The site on XisI, a protein from the Terrabacteria group, poses a problem of mixed chemistry. Aromatic rings and aliphatic side chains lie among charged residues and exposed backbone groups, spread over strands, loops and a helix. A binder has to cover the nonpolar surface while finding partners for the polar groups that it takes out of water.

Target sequence: MERINYSELIQKILKGHLANDLNDTEVQLICDPKEHHYLIINLGWKEAEYQRVYGCIIHIDIKDNKIWIQRDFTEVGIANELLAAGVPKQDIVLGFQAPYKRKFTEFAVG

Starting design, a helical minibinder of 94 residues: MSIIEETIEYIKENYPELYEENKEELEALKEEYESDEFLENFLGFARSVVMNVLKQLLDFILAKYAAESKEKGAEEKAKKIKEKLVKYLKEKLQ

Predicted starting complex, target first:
Amino acid sequence: MERINYSELIQKILKGHLANDLNDTEVQLICDPKEHHYLIINLGWKEAEYQRVYGCIIHIDIKDNKIWIQRDFTEVGIANELLAAGVPKQDIVLGFQAPYKRKFTEFAVG
Amino acid sequence: MSIIEETIEYIKENYPELYEENKEELEALKEEYESDEFLENFLGFARSVVMNVLKQLLDFILAKYAAESKEKGAEEKAKKIKEKLVKYLKEKLQ
Repeated sequence: MERINYSELIQKILKGHLANDLNDTEVQLICDPKEHHYLIINLGWKEAEYQRVYGCIIHIDIKDNKIWIQRDFTEVGIANELLAAGVPKQDIVLGFQAPYKRKFTEFAVG
Repeated sequence: MSIIEETIEYIKENYPELYEENKEELEALKEEYESDEFLENFLGFARSVVMNVLKQLLDFILAKYAAESKEKGAEEKAKKIKEKLVKYLKEKLQ
């Protein structure tokens, strides 16, 4: 019996990545717990140059009871945070890696 | 020259066989993440983006080298190369 609710864990982890505002941008948590899509987006305007700031920092899906890391631009590493929280390696997929590369990781291939 | 380009040149100069065996992936990383304009879309995250994408590729490259090499001690050699590359990256991003 699995005691970890992956949706709740992912939301908790991502809320921790909302810390520390930047003056000209904001960081948004976007969650769809029905279809299991969880994202952190950085957006705003670079004031001095009228440049649009828009980028996905983290994108996680839950598929077939596994956690798919589709994008991870954090220094700590989302997979490391999941491991520290007790998620088995075989429930984690590095979705940002092409399928043929995943066999070289310690995580699931799919 | 971007940090990604400098890191690729460092690998080419210091580990030419590793570069040649993986240049398609290294150049694709440069193509996707090469411009300062792309990185500015992340504002205060630009350093973490660069560090993350490079470390992810290096982990793959070195794990593949260790798995496919017939050389004695290939796993330990790959570990030492990774340590040197991570140190190089930390110095460039300071």

None of these binders has been made or tested; structures and binding effects alike are computed.

At the start, binder F42 in helix 3 and F45 in helix 4 rest on the target's strands around I57. Along helix 4, V49, N52 and V53 gather around target loop residue F73, Q56 meets target F96, and F60, K64 and A67 cover F104 on the target's helix. Each variant is built on the current lead, initially this design.

The V53W variant is predicted to bind the target worse. Binder V53 rests against target F73, and with tryptophan there the complex has no reliable arrangement. The indole may be too large for a space that suits valine.

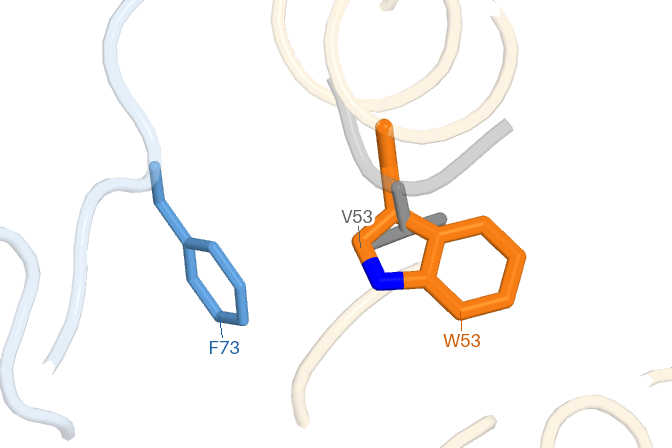
V53W beside target F73, with the old side chain gray, the new one orange and the target blue. The close-ups each come from a single predicted structure, whose polar contacts are dashed; a bond that most other predictions lack is treated as absent in the text.

Versus the current lead, the F42Y, V49N, F60L variant is predicted to be the weaker binder. In the lead, binder F42 and V49 touch target F73, while F60 spans target Y100, K101 and F104. The variant cannot be placed with confidence. A polar amide at 49 and a smaller side chain at 60 could both cost nonpolar contact, but the replacements cannot be judged separately.

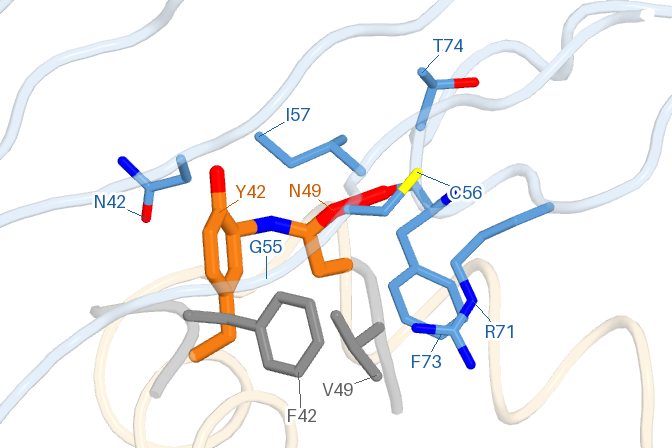
F42Y and V49N near target N42, I57 and F73.

Together, L43K, N52R and A63T make predicted binding weaker. Binder L43, in a loop, and A63, in helix 4, only graze the target, whereas N52 lies on target F73 and hydrogen-bonds to the T74 backbone. That makes the long, charged arginine a plausible suspect, though there is no dependable model of the new contacts.

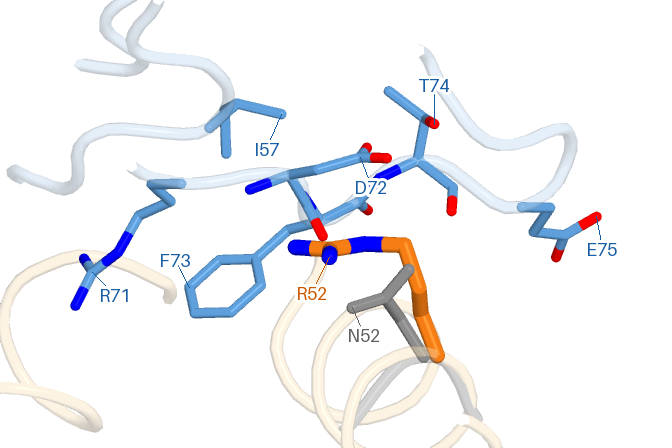
N52R laid onto the earlier design's pose, near target F73, T74 and E75.

The binder bearing F45S, S48V and Q56R is expected to stick to the target worse than the current lead. Serine removes the ring that covers target V27, N42 and I57, valine lacks a hydroxyl to offer the target F73 backbone, and arginine brings a charge beside target F96. Any of these could matter, and the variant's position on the target is uncertain.

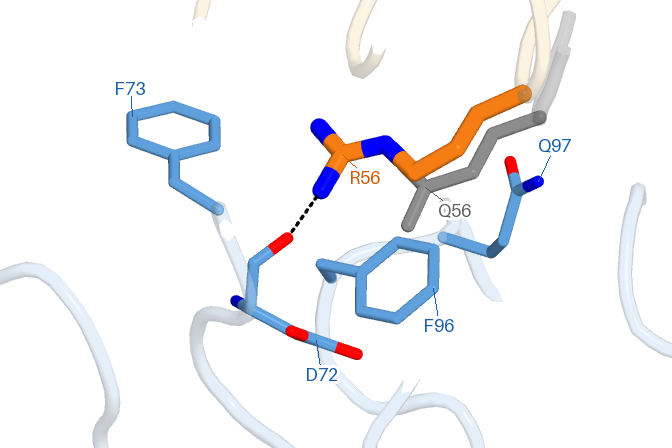
Q56R near target D72, F73, F96 and Q97.

What V49Y, N52H and K64L do to predicted binding is weaken it. Binder V49 and N52 both sit against target F73, so rings at these positions may crowd it; the third replacement alters the side chain lying on target F104. No trustworthy arrangement emerges to check this reading.

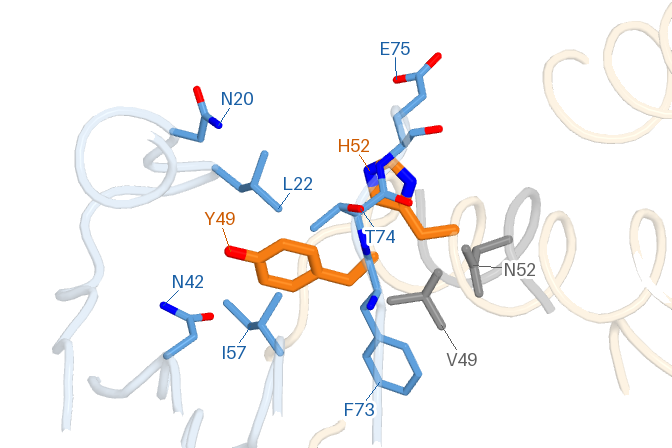
N52H and V49Y near target L22, I57, F73 and T74.

The F42L, F45I, N52H variant binds the target worse, by prediction. Smaller aliphatic side chains replace the binder rings that cover target I57, and histidine replaces the amide that reaches the target T74 backbone. Keeping 42 and 45 hydrophobic does not suffice in this combination, whose own contacts are unresolved.

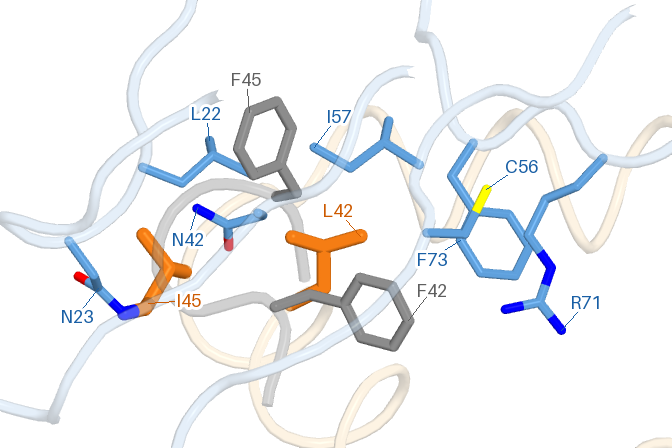
F42L and F45I near target N42, I57 and F73.

Against the current lead, the N41Q, F42Y, F45R variant is predicted to be the stronger binder. The binder shifts: Y42 touches target L22, I57 and F73 and hydrogen-bonds to the F73 backbone, while R45 trades the old ring's packing for a hydrogen bond to target N42, despite the like charge of target K46 nearby. Binder Q41 remains peripheral, F38 gains contact with the target's strands, and N52 leaves target F73. The new hydrogen bonds may suit this partly polar surface, though no replacement is isolated. This variant becomes the current lead.

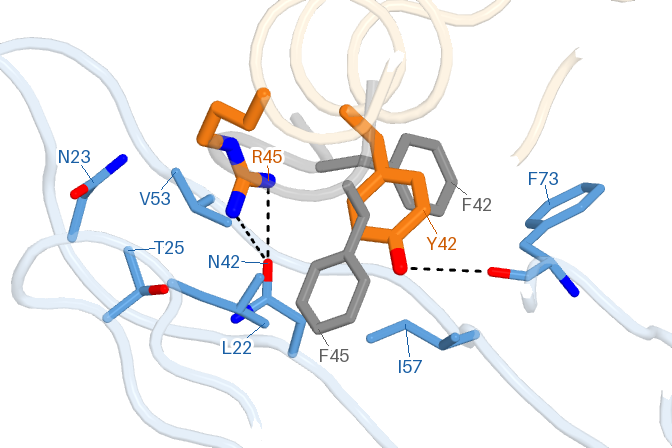
F42Y and F45R near target L22, N42, I57 and F73.

E25L makes computed binding weaker. From helix 2, binder E25 hydrogen-bonds to target Y100 and forms a salt bridge with target K101. Leucine still leans on K101 but can make neither polar interaction, which suggests that the carboxylate is what matters here.

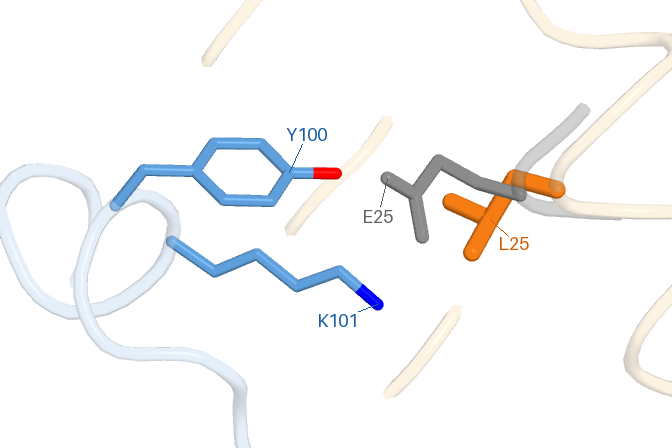
E25L beside target Y100 and K101.

The binder bearing V49S, N52Y and K64Y is predicted to stick far worse than the current lead. In the lead, V49 covers target F73 and T74, N52 bonds to the T74 backbone, and K64 lies on target F104. Serine offers less nonpolar surface and the tyrosines need more room, but without a credible placement the cause stays open.

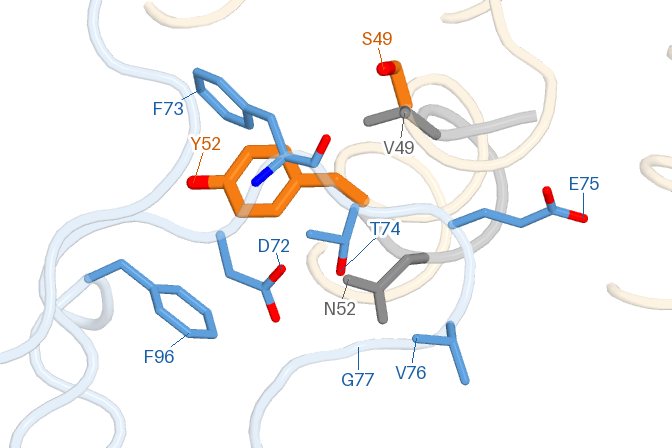
N52Y and V49S laid onto the earlier design's pose, near target F73 and T74.

What N52Q does to predicted binding is strengthen it greatly. Glutamine, longer by a methylene, gives up the hydrogen bond to the target T74 backbone and lies against F73 and T74. The binder shifts again: Y42 reaches target G55 and the C56 backbone, F38 moves from target N42 and V53 to F73, and binder Y33 leaves that ring. The gain plausibly comes from both the local packing and this reseating. N52Q is carried forward.

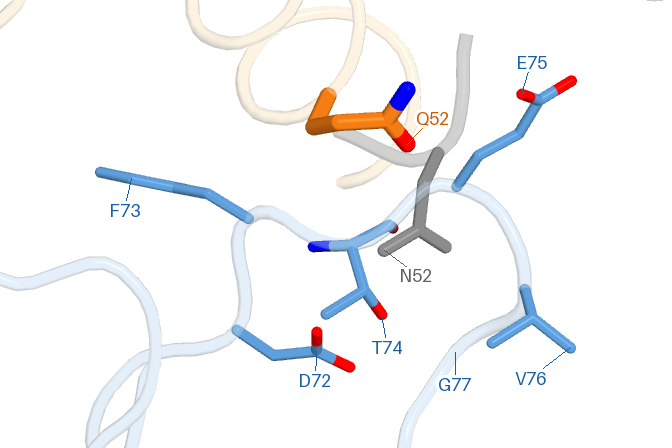
N52Q near target D72, F73, T74 and E75.

The Q41N variant is predicted to bind the target about equally well. Binder Q41, in helix 3, now makes a backbone-to-backbone hydrogen bond with target Y54. Asparagine also bonds to that backbone and rests against the residue, so either amide seems acceptable. The lead keeps Q41.

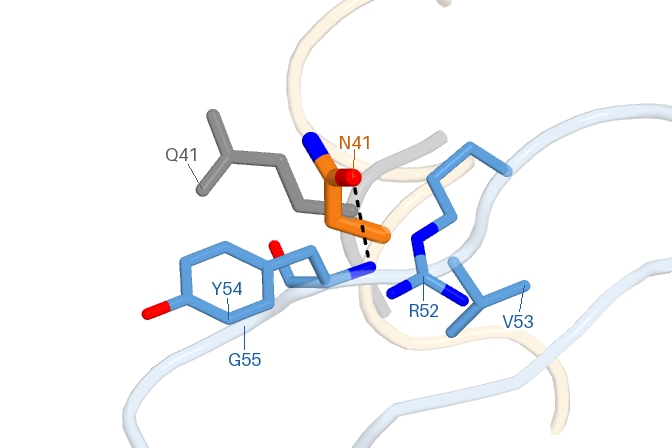
Q41N beside target R52, V53, Y54 and G55.

Versus the current lead, the E25D, L43G, V53I variant is computed to be much the stronger binder. D25 keeps the hydrogen bond to target Y100 and the salt bridge to K101, I53 stays on target F73, and G43 sheds leucine's packing against target K46 and V53. Binder F38 gains target R71, and E40 gains a backbone hydrogen bond to target Q51. Glycine may let the loop settle, or isoleucine may fill its space better, but the contacts do not single out a cause. All three replacements enter the lead.

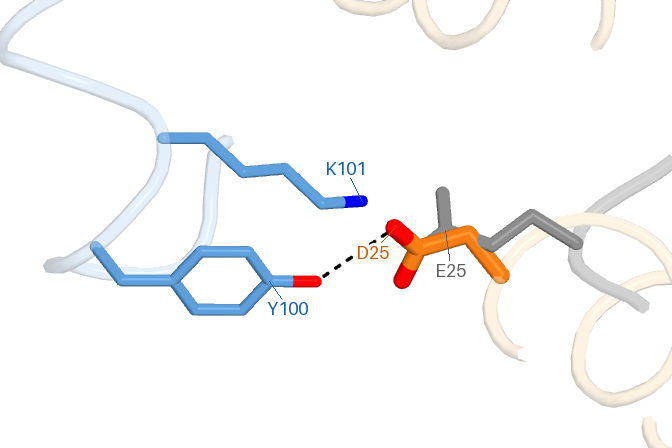
E25D beside target Y100 and K101.

Together, E40S, R45L and Q52N make predicted binding far weaker. S40 loses the bond to target Q51. L45 touches target F73, but gives up arginine's hydrogen bonds to target N20 and N42 and its contact with I57. Binder N52 returns to the target T74 backbone at the expense of packing. Undoing N52Q probably contributes, as may leaving the target's amides without their arginine partner.

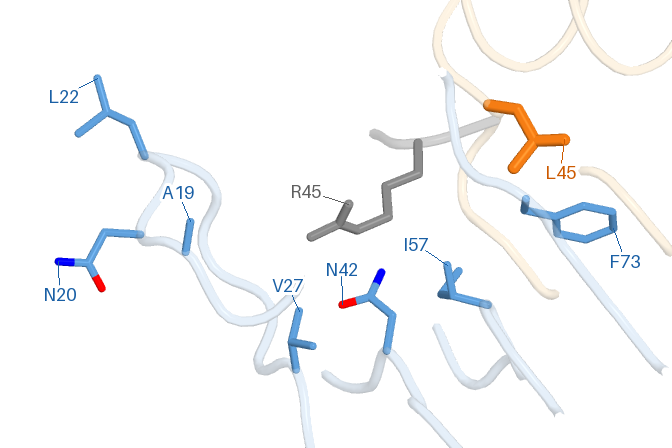
R45L near target N20, N42, I57 and F73.

The binder bearing D25T, F38I and E68F is expected to hold the target less well than the current lead. Uncharged T25 only brushes target Y100 and K101, and I38, in helix 3, loses the ring's contact with target R71 and F73. F68, in helix 4, lies on target F104 as glutamate does, so the losses at 25 and 38 are the likelier explanation.

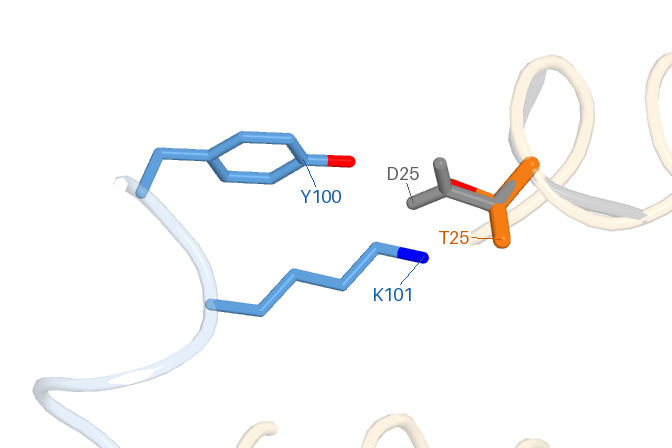
D25T beside target Y100 and K101.

What E6Y, Q41N and Y42N do to modelled binding is weaken it sharply, leaving no convincing arrangement of the complex. Binder E6, in helix 1, has no lasting contact with the target, and Q41N alone is about neutral in an earlier lead. Suspicion therefore falls on removing Y42, which covers target G55, C56, I57 and F73 and hydrogen-bonds to R71 and the C56 backbone.

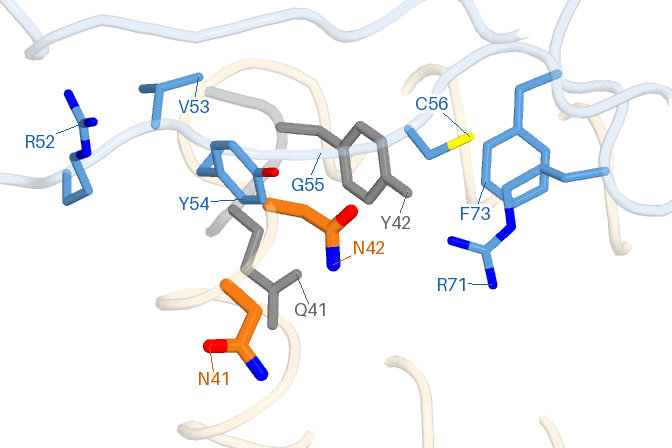
Y42N and Q41N laid onto the earlier design's pose, near target Y54, C56, R71 and F73.

The Y42I, G43F, Q56F variant is predicted to bind the target far worse. I42 makes only backbone bonds, to target Y54 and G55, while F43 takes over much of tyrosine's patch and binder F38 loses target R71 and F73. F56 touches target D72 and F96 but drops the hydrogen bonds to D72 and Q97. Despite some new contacts elsewhere, plain rings appear to be poor substitutes for side chains that both pack and hydrogen-bond.

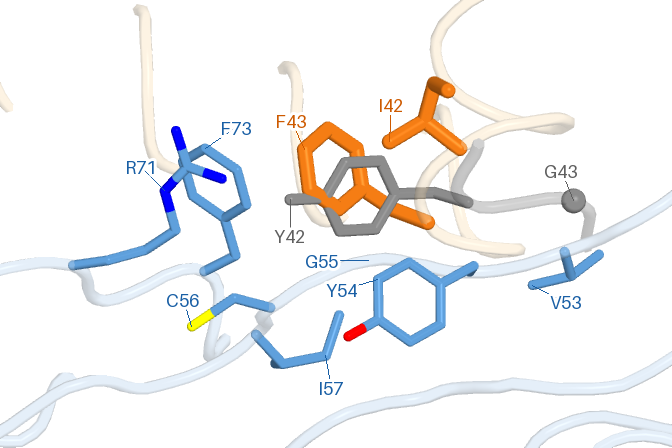
Y42I and G43F near target G55, I57, R71 and F73.

Compared with the current lead, the Y42L, I53Y, F60I variant is by far the weaker predicted binder. L42 retains only target F73, and the binder shifts, losing its backbone bonds to target Q51 and Y54. Y53 leaves target F73 for D72 and F96, while I60 adds target Q97 and T105 to K101 and F104. These new contacts apparently cannot repay the losses along the strands.

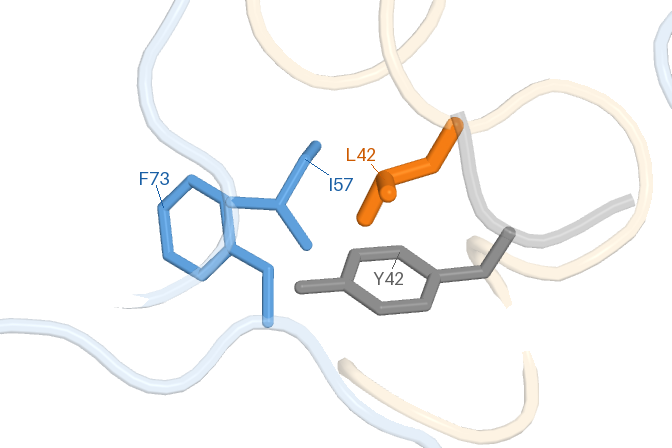
Y42L near target I57 and F73, with the old binder laid onto the new pose.

In combination, D25P, F38V and Q41R make computed binding weaker. Proline gives up the polar interactions with target Y100 and K101, and valine no longer reaches target R71 or F73. R41 preserves the backbone pairing with target Y54, although binder E40 loses its bond to target Q51. The acid at 25 and the ring at 38 are again removed together, so their shares remain unknown.

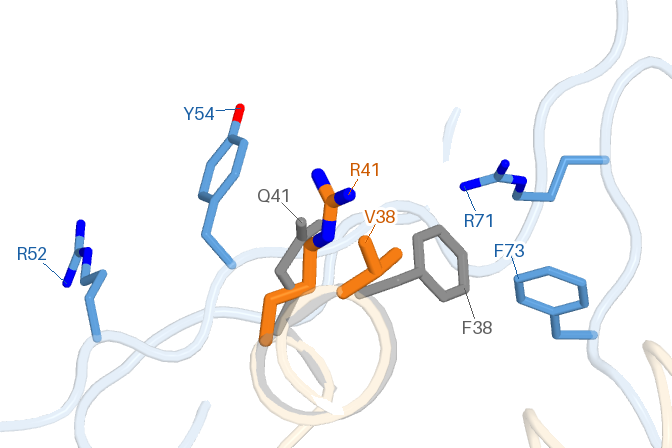
Q41R and F38V near target R52, Y54, R71 and F73.

The binder bearing E40L, Q56V and A63Y is predicted to stick much less well than the current lead. L40 loses the bond to target Q51, and V56 keeps target F96 but not the hydrogen bonds to D72 and Q97. Y63 spreads from target F104 onto T105 and E106, while binder A67 comes off F104 and F38 off target R71. Lost hydrogen bonds and added bulk at 63 may both contribute.

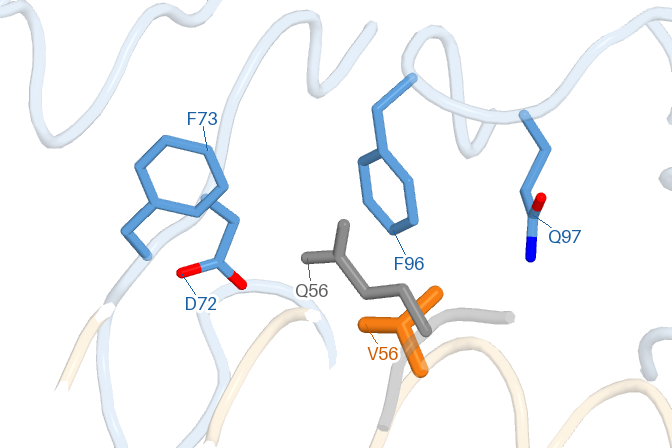
Q56V near target D72, F73, F96 and Q97.

The best design overall carries E25D, N41Q, F42Y, L43G, F45R, N52Q and V53I. It is predicted to bind far better than the starting design, and its interface is modelled with confidence.

Final sequence: MSIIEETIEYIKENYPELYEENKEDLEALKEEYESDEFLEQYGGRARSVVMQILKQLLDFILAKYAAESKEKGAEEKAKKIKEKLVKYLKEKLQ

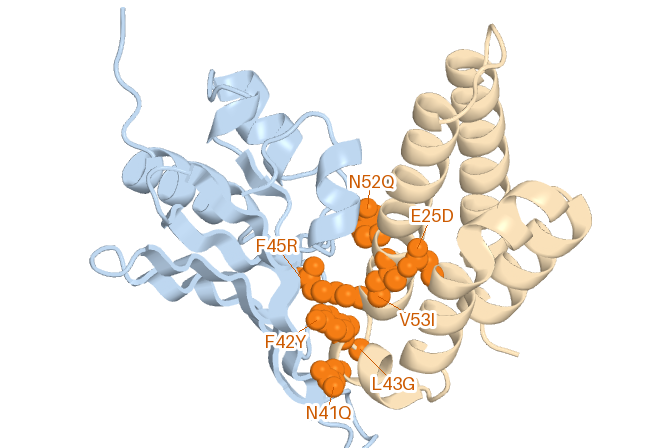
The whole final complex, with the target pale blue, the binder pale orange and side chains that differ from the start as orange spheres.

The predictions favor a binder that surrounds target F73 and hydrogen-bonds to the polar groups nearby. On the strands, that means tyrosine at binder position 42, a ring at 38, and arginine at 45 to reach target N20 and N42. Binder positions 40 and 41 contribute through backbone bonds, with glycine in the loop at 43. Along helix 4, the favored set is valine at 49, isoleucine at 53 and glutamines at 52 and 56, followed by F60, A63, K64, A67 and E68 against target F104. An acid at binder position 25 pairs with target Y100 and K101.

Single replacements support glutamine at 52 and the acid at 25; most other preferences are inferred from combinations. The predictions argue against removing that acid, putting large rings at 49, 52 or 53, shrinking the aromatics at 38 and 42, or exchanging the hydrogen-bonding side chains at 42, 45 and 56 for purely hydrophobic ones.